Designing a minibinder against a SocA-like Panacea domain protein

The target is an antitoxin SocA-like Panacea domain-containing protein, or possibly one domain of it.

Target sequence: MIPYQKEKIENAICFFAYEHMKKTRQPLYQTFLYKYLAFLDFEILKETGRPSLGLSYKAMEHGPVPMEIYGKLHEWKSPCFAYTEGQENKKTIQPKGKPNLDYFSQKEIKQMHRLIEIYAKNYIPARLISDASHQDIIAWRKTWNKCHNGMIDYSAEFNDNLLKKKEEELTYPEESYLIYRALGT

Starting binder sequence: MDREEVKEALRDLLQDPDYPKKYIKAAIEALEDGADIEEVLAALEQTVDFGDSENEIFREFLRGRLREIRA

All the structures and binding effects described here are predicted by computation, and none is measured in a laboratory.

What does A42N do in the binder's third helix? Predicted affinity is higher. Alanine and asparagine both rest against target L183, so the edited position gains no new partner. Nearby, binder Q46 moves its hydrogen bond from the backbone of target L183 to that of Y180 and settles against Y180, while binder D49 gains a salt bridge to target R50. The benefit may come from these indirect adjustments. A42N enters the parent sequence, the best design so far, on which each new step is built.

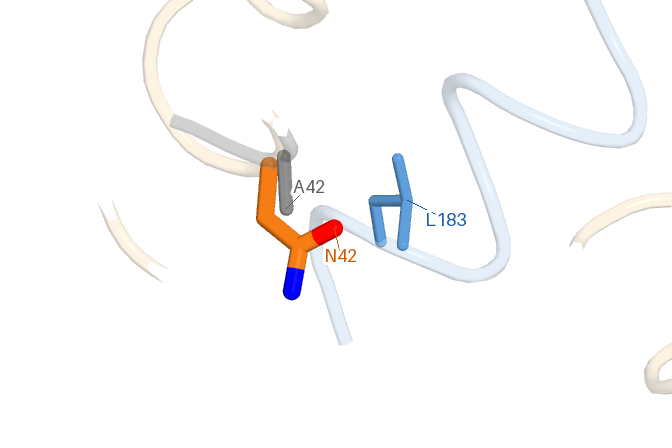
A42N beside target L183, with the old side chain in gray, the new one in orange and target residues in blue. In every panel, a dashed line is a polar contact in that particular model; a bond that most other predictions lack is treated as absent in the text.

How does the binder respond to D49M, R65K and L66F together? The predicted effect is negative. D49, in a binder loop, forms salt bridges with target R50 and K107 and a hydrogen bond with Y172. Methionine lies against T48, R50 and Y172 but makes none of those polar links. In the fourth helix, K65 leans on target L183, which arginine only grazes, and F66 keeps target E167 and E175 but trades L178 and I179 for L170. Lost charge pairing or altered packing could be responsible, and this step cannot separate them. The parent sequence stays as it is.

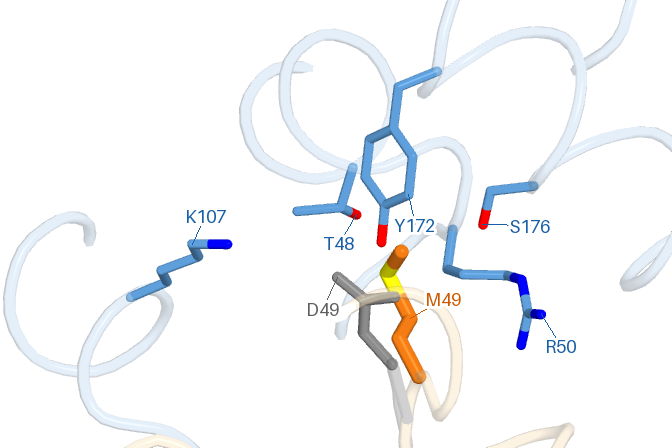
D49M with target T48, R50, K107, Y172 and S176.

What follows from combining Q46E, R65E and L66M? These edits are predicted to be severely damaging, and they are dropped. In the parent sequence, Q46 hydrogen-bonds to the backbone of target Y180, R65 skims I179 and L183, and L66 sits against E167, E175, L178 and I179. The variant cannot be placed reliably on the target, so its contacts are unknown. Adding negative charge near a hydrophobic and partly acidic surface is a plausible cause, but no single edit can be blamed.

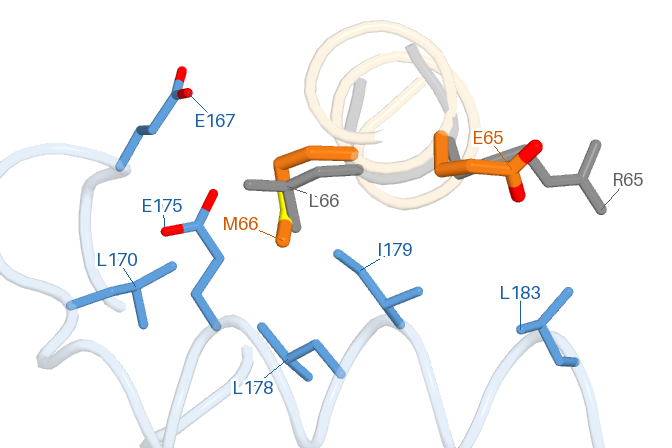
L66M and R65E with target E167, L170, E175, L178, I179 and L183.

What happens when D49G removes that loop side chain altogether? The edit is predicted to be tolerated, with essentially no change. Aspartate's links to target R50, K107 and Y172 disappear, leaving only a faint touch on R50. However, the backbones of binder Q46 and V48 now hydrogen-bond to R50, and binder R59 pairs with target E175, which may compensate. Lost salt bridges alone therefore seem a poor explanation for the earlier result with methionine. The parent sequence keeps D49.

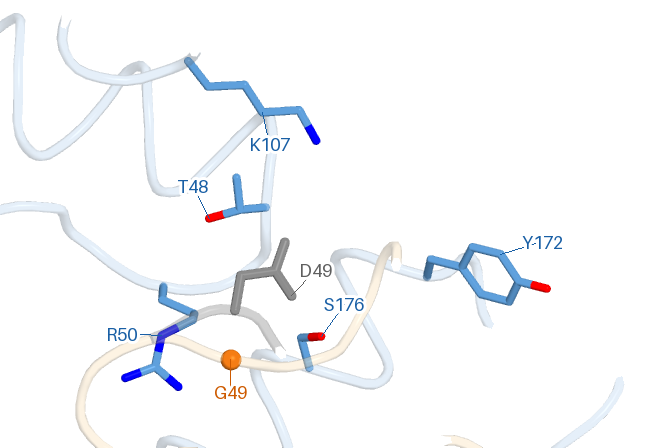
D49G with target T48, R50, K107, Y172 and S176.

How does the set P20L, N42D and V48T fare? It is far inferior by the score and is discarded. Binder P20 normally nestles against target Y103, F104 and S105, N42 rests on L183, and V48 hardly reaches R50. No dependable bound arrangement emerges for the variant. Replacing a rigid proline could loosen the loop before the second helix, and aspartate brings a charge next to a leucine, but both explanations remain guesses.

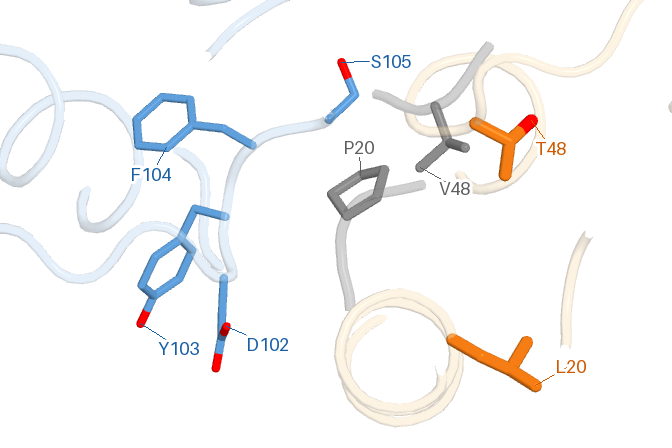
P20L and V48T, with the variant laid onto the earlier design's pose, near target D102, Y103, F104 and S105.

What is the effect of the loop edit D52A? Predicted affinity is about the same. D52 has a salt bridge to target K107 and a backbone hydrogen bond to Y172, whereas alanine simply lies against Y172. Elsewhere, binder D49 gains a hydrogen bond to target S176, and binder E45 loses its salt bridge to R50. The charge at position 52 appears dispensable here, but removing it brings no benefit, and D52 stays.

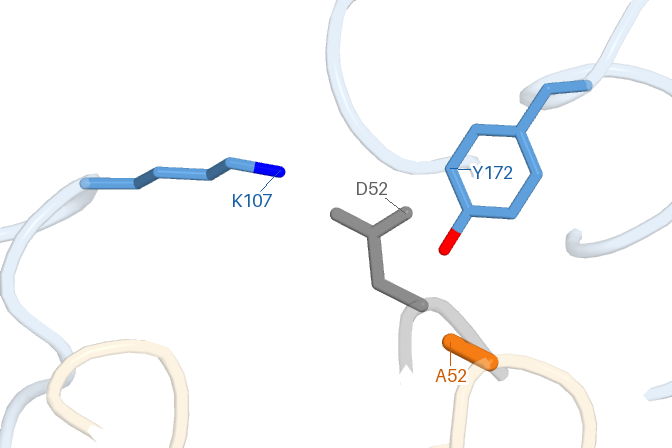
D52A with target K107 and Y172.

What comes of L62R in the fourth helix? The predicted effect is strongly positive. Leucine touches only target I179. Arginine keeps that contact, extends along Y172, hydrogen-bonds to Y172 and S176, and forms a salt bridge with E175. The likely reason for the gain is that its parts match a mixed surface: the hydrocarbon stem covers nonpolar groups while the charged tip reaches polar ones. Although some contacts from the binder's third helix are lost, this single edit produces a large improvement and joins the parent sequence.

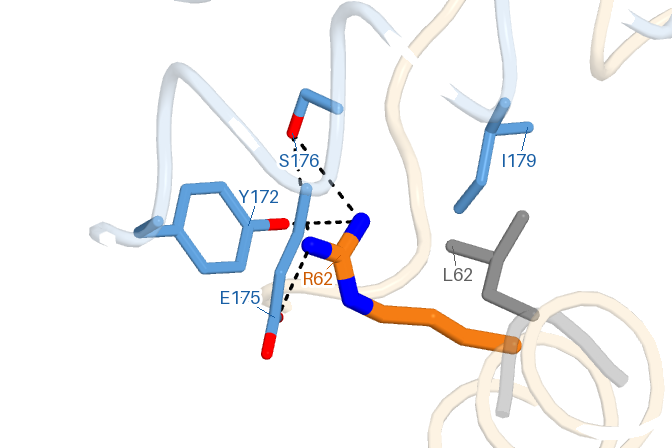
L62R with target Y172, E175, S176 and I179.

Where do D49E, D52Q and I69V lead? Predicted affinity is much lower. E49 still hydrogen-bonds to target Y172 but lacks aspartate's bond to S176. Q52 stays against Y172 but loses the backbone hydrogen bond to it. In the fourth helix, V69 contacts target L178 in place of I179 and A182. Longer side chains may fit the loop poorly, though these modest contact changes do not clearly account for so large a drop. The set is not kept.

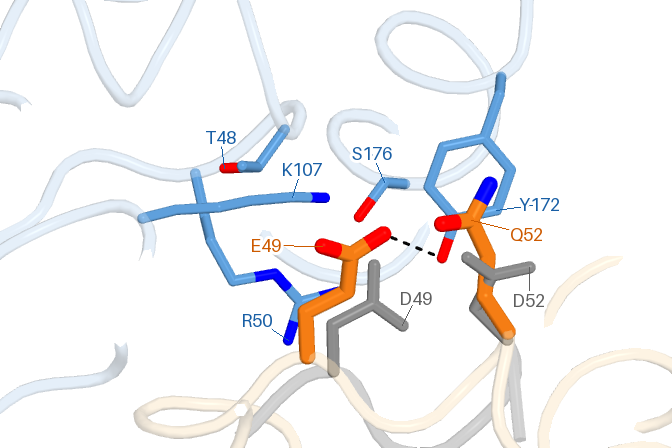
D49E and D52Q with target T48, R50, K107, Y172 and S176.

And if I69V is paired with Q46L? This variant is superior by the score. Q46 by now touches only target L183, while leucine fits among P3, Y180 and L183, a hydrophobic cluster drawn from both ends of the target chain. V69 lies against target L178 and A182, and binder Y23 gains packing and a hydrogen bond at target P3. Better filling of the cluster is a reasonable explanation, although Q46L is never tested alone. Both edits are carried forward, and valine's presence here suggests that the loop edits caused the previous drop.

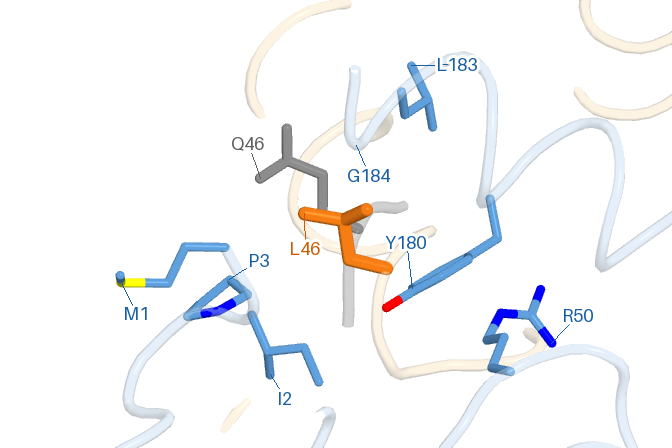
Q46L with target M1, I2, P3, R50, Y180, L183 and G184.

What does R65K do on its own? It is predicted to be tolerated, leaving the design about level with the parent sequence. Both side chains rest on target I179, presumably through their similar hydrocarbon stems, and binder R70 picks up a contact with target L178. This makes R65K a less likely culprit in its earlier combination with D49M and L66F, although the surrounding sequence has since changed. R65 is retained.

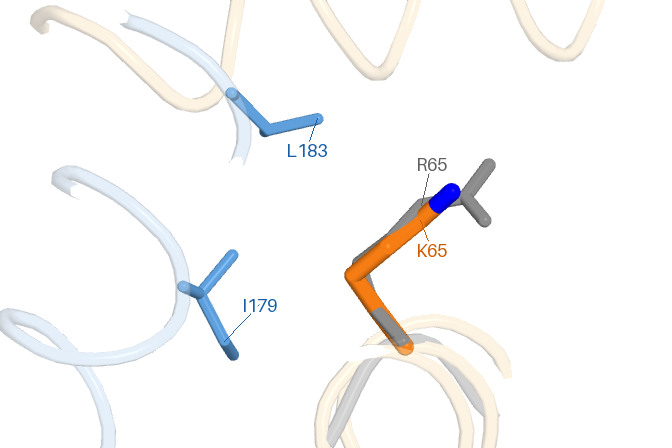
R65K with target I179 and L183.

How does the loop take V48A? The predicted effect is negative. Valine scarcely contacts target R50, and alanine actually gains a backbone hydrogen bond to it. Next door, binder T47 loses its hydrogen bond to target K8 and comes to rest on P3. The direct contacts do not explain the decline; valine may help set the shape of the loop. It remains in the parent sequence.

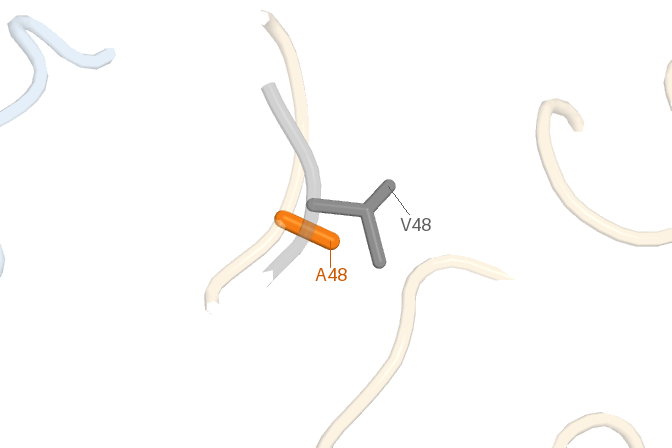
V48A, with no target residue close enough to be drawn.

What results when K22A accompanies D49E and D52Q? The combination is predicted to be highly damaging. In the second helix, A22 preserves lysine's packing on target Y4, D102 and Y103 and its backbone hydrogen bond with D102. Q52 keeps its contacts with target Y172, as does E49, but the salt bridge from position 49 to R50 is gone. Binder Y23, L46 and T47 also lose contacts with target P3 or K8. D49E and D52Q have now appeared together in both this large drop and an earlier one, which casts suspicion on the pair without singling out either or clearing K22A. None is adopted.

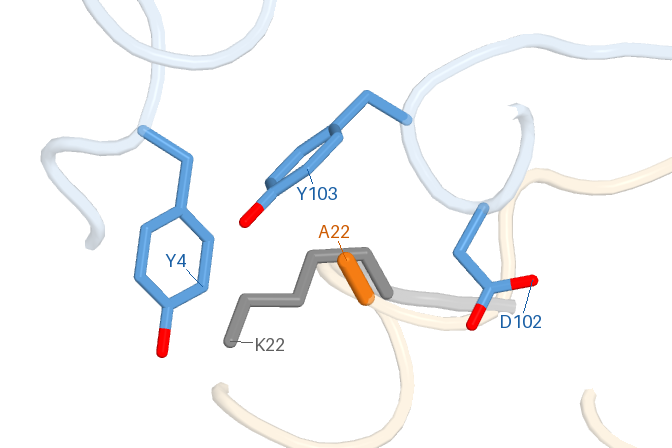
K22A with target Y4, D102 and Y103.

What do D18L, E45L and T47V achieve together? They are predicted to be advantageous. In the loop before the second helix, D18 only brushes target S105 and Q106, whereas L18 lies against Q106 and makes a backbone-to-backbone hydrogen bond with it. In the third helix, L45 keeps target L183 but gives up glutamate's contacts with R50 and I179. V47 exchanges threonine's hydrogen bond to target K8 for a backbone bond to R50. Nonpolar side chains may be cheaper to bury here because they shed water more easily, but the credit belongs to the set. All three enter the parent sequence.

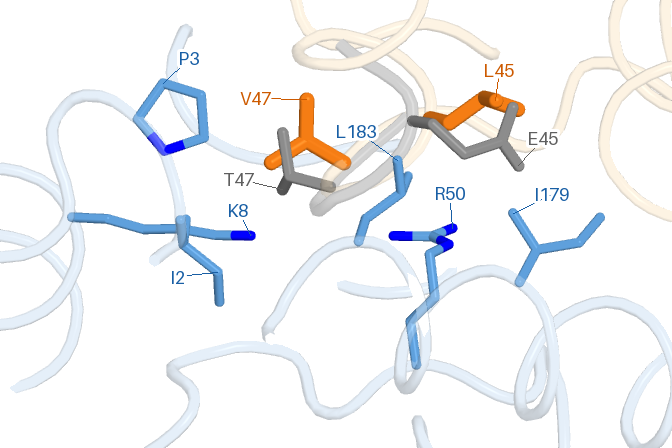
E45L and T47V with target I2, P3, K8, R50, I179 and L183.

What difference do L18V and K25L make? Predicted affinity is essentially unchanged. V18 loses leucine's packing on target Q106 but keeps the backbone hydrogen bond, suggesting that this packing is not essential. K25, in the second helix, is barely within reach of target D102, and L25 has no lasting contact with the target. Neither edit is taken up.

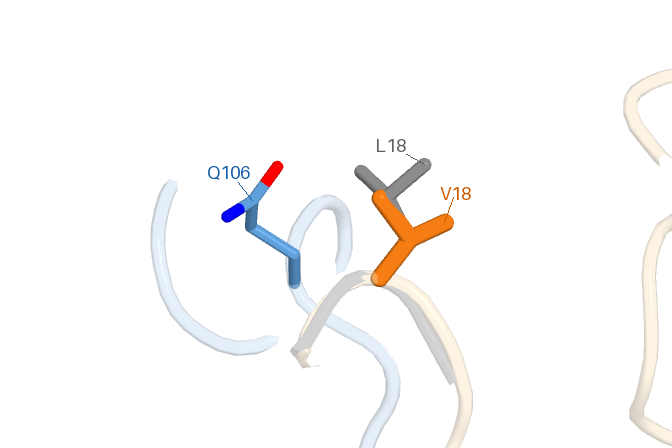
L18V with target Q106.

How does P17A affect the same loop? The variant is neither superior nor inferior by the score to any clear degree. Proline and alanine both only graze target Q106. Further away, binder L46 gains a contact with target M1, while V47 loses its backbone bond to R50. Position 17 appears peripheral, and the parent sequence keeps its proline.

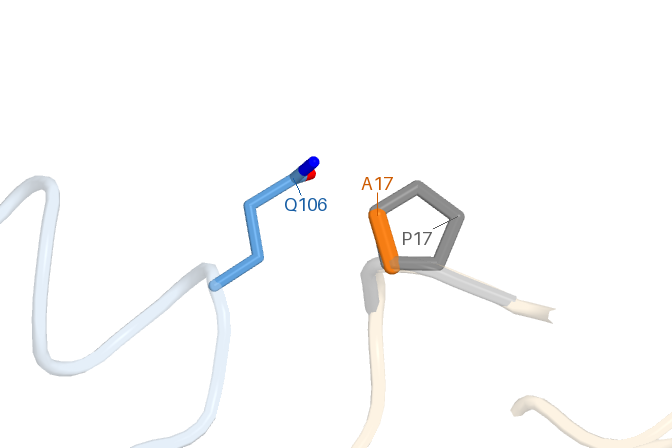
P17A with target Q106.

The best design overall carries D18L, A42N, E45L, Q46L, T47V, L62R and I69V. It is far superior to the starting binder by the score, and its interface is predicted with confidence.

Final binder sequence: MDREEVKEALRDLLQDPLYPKKYIKAAIEALEDGADIEEVLNALLLVVDFGDSENEIFREFRRGRLREVRA

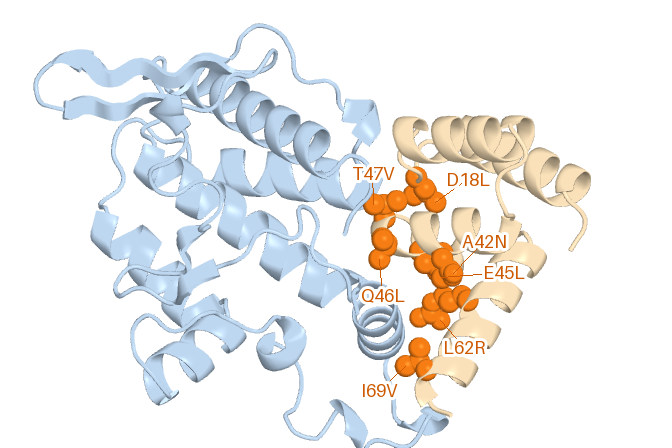
The whole final complex, with the target in pale blue, the binder in pale orange and the side chains that differ from the start as orange spheres.

Above all, the predictions favor arginine at binder position 62, where a long, positively charged side chain can cover target Y172 and I179 while bonding to E175 and S176. Around it they favor nonpolar packing: binder L45 and L46 on target L183, with L46 also reaching P3 and Y180, L66 on I179, and V69 on L178 and A182. The support for these residues comes from combined edits and modelled contacts. Asparagine is preferred to alanine at position 42, and either arginine or lysine serves at 65.

On the other side of the interface, the backbones of binder L18, K21 and K22 bond to target Q106 or D102, P20 rests on F104 and S105, and the aromatic Y23 lies among P3, Y4, K8 and Y103. In the loop facing target R50, K107 and Y172, the predictions favor keeping V48 and short side chains at 49 and 52, where either charge can be given up singly. They argue against shrinking V48 to alanine and against lengthening 49 and 52 together. They also suggest caution with replacing P20 or adding acidic residues at 42, 46 or 65, although those edits are only seen in combinations.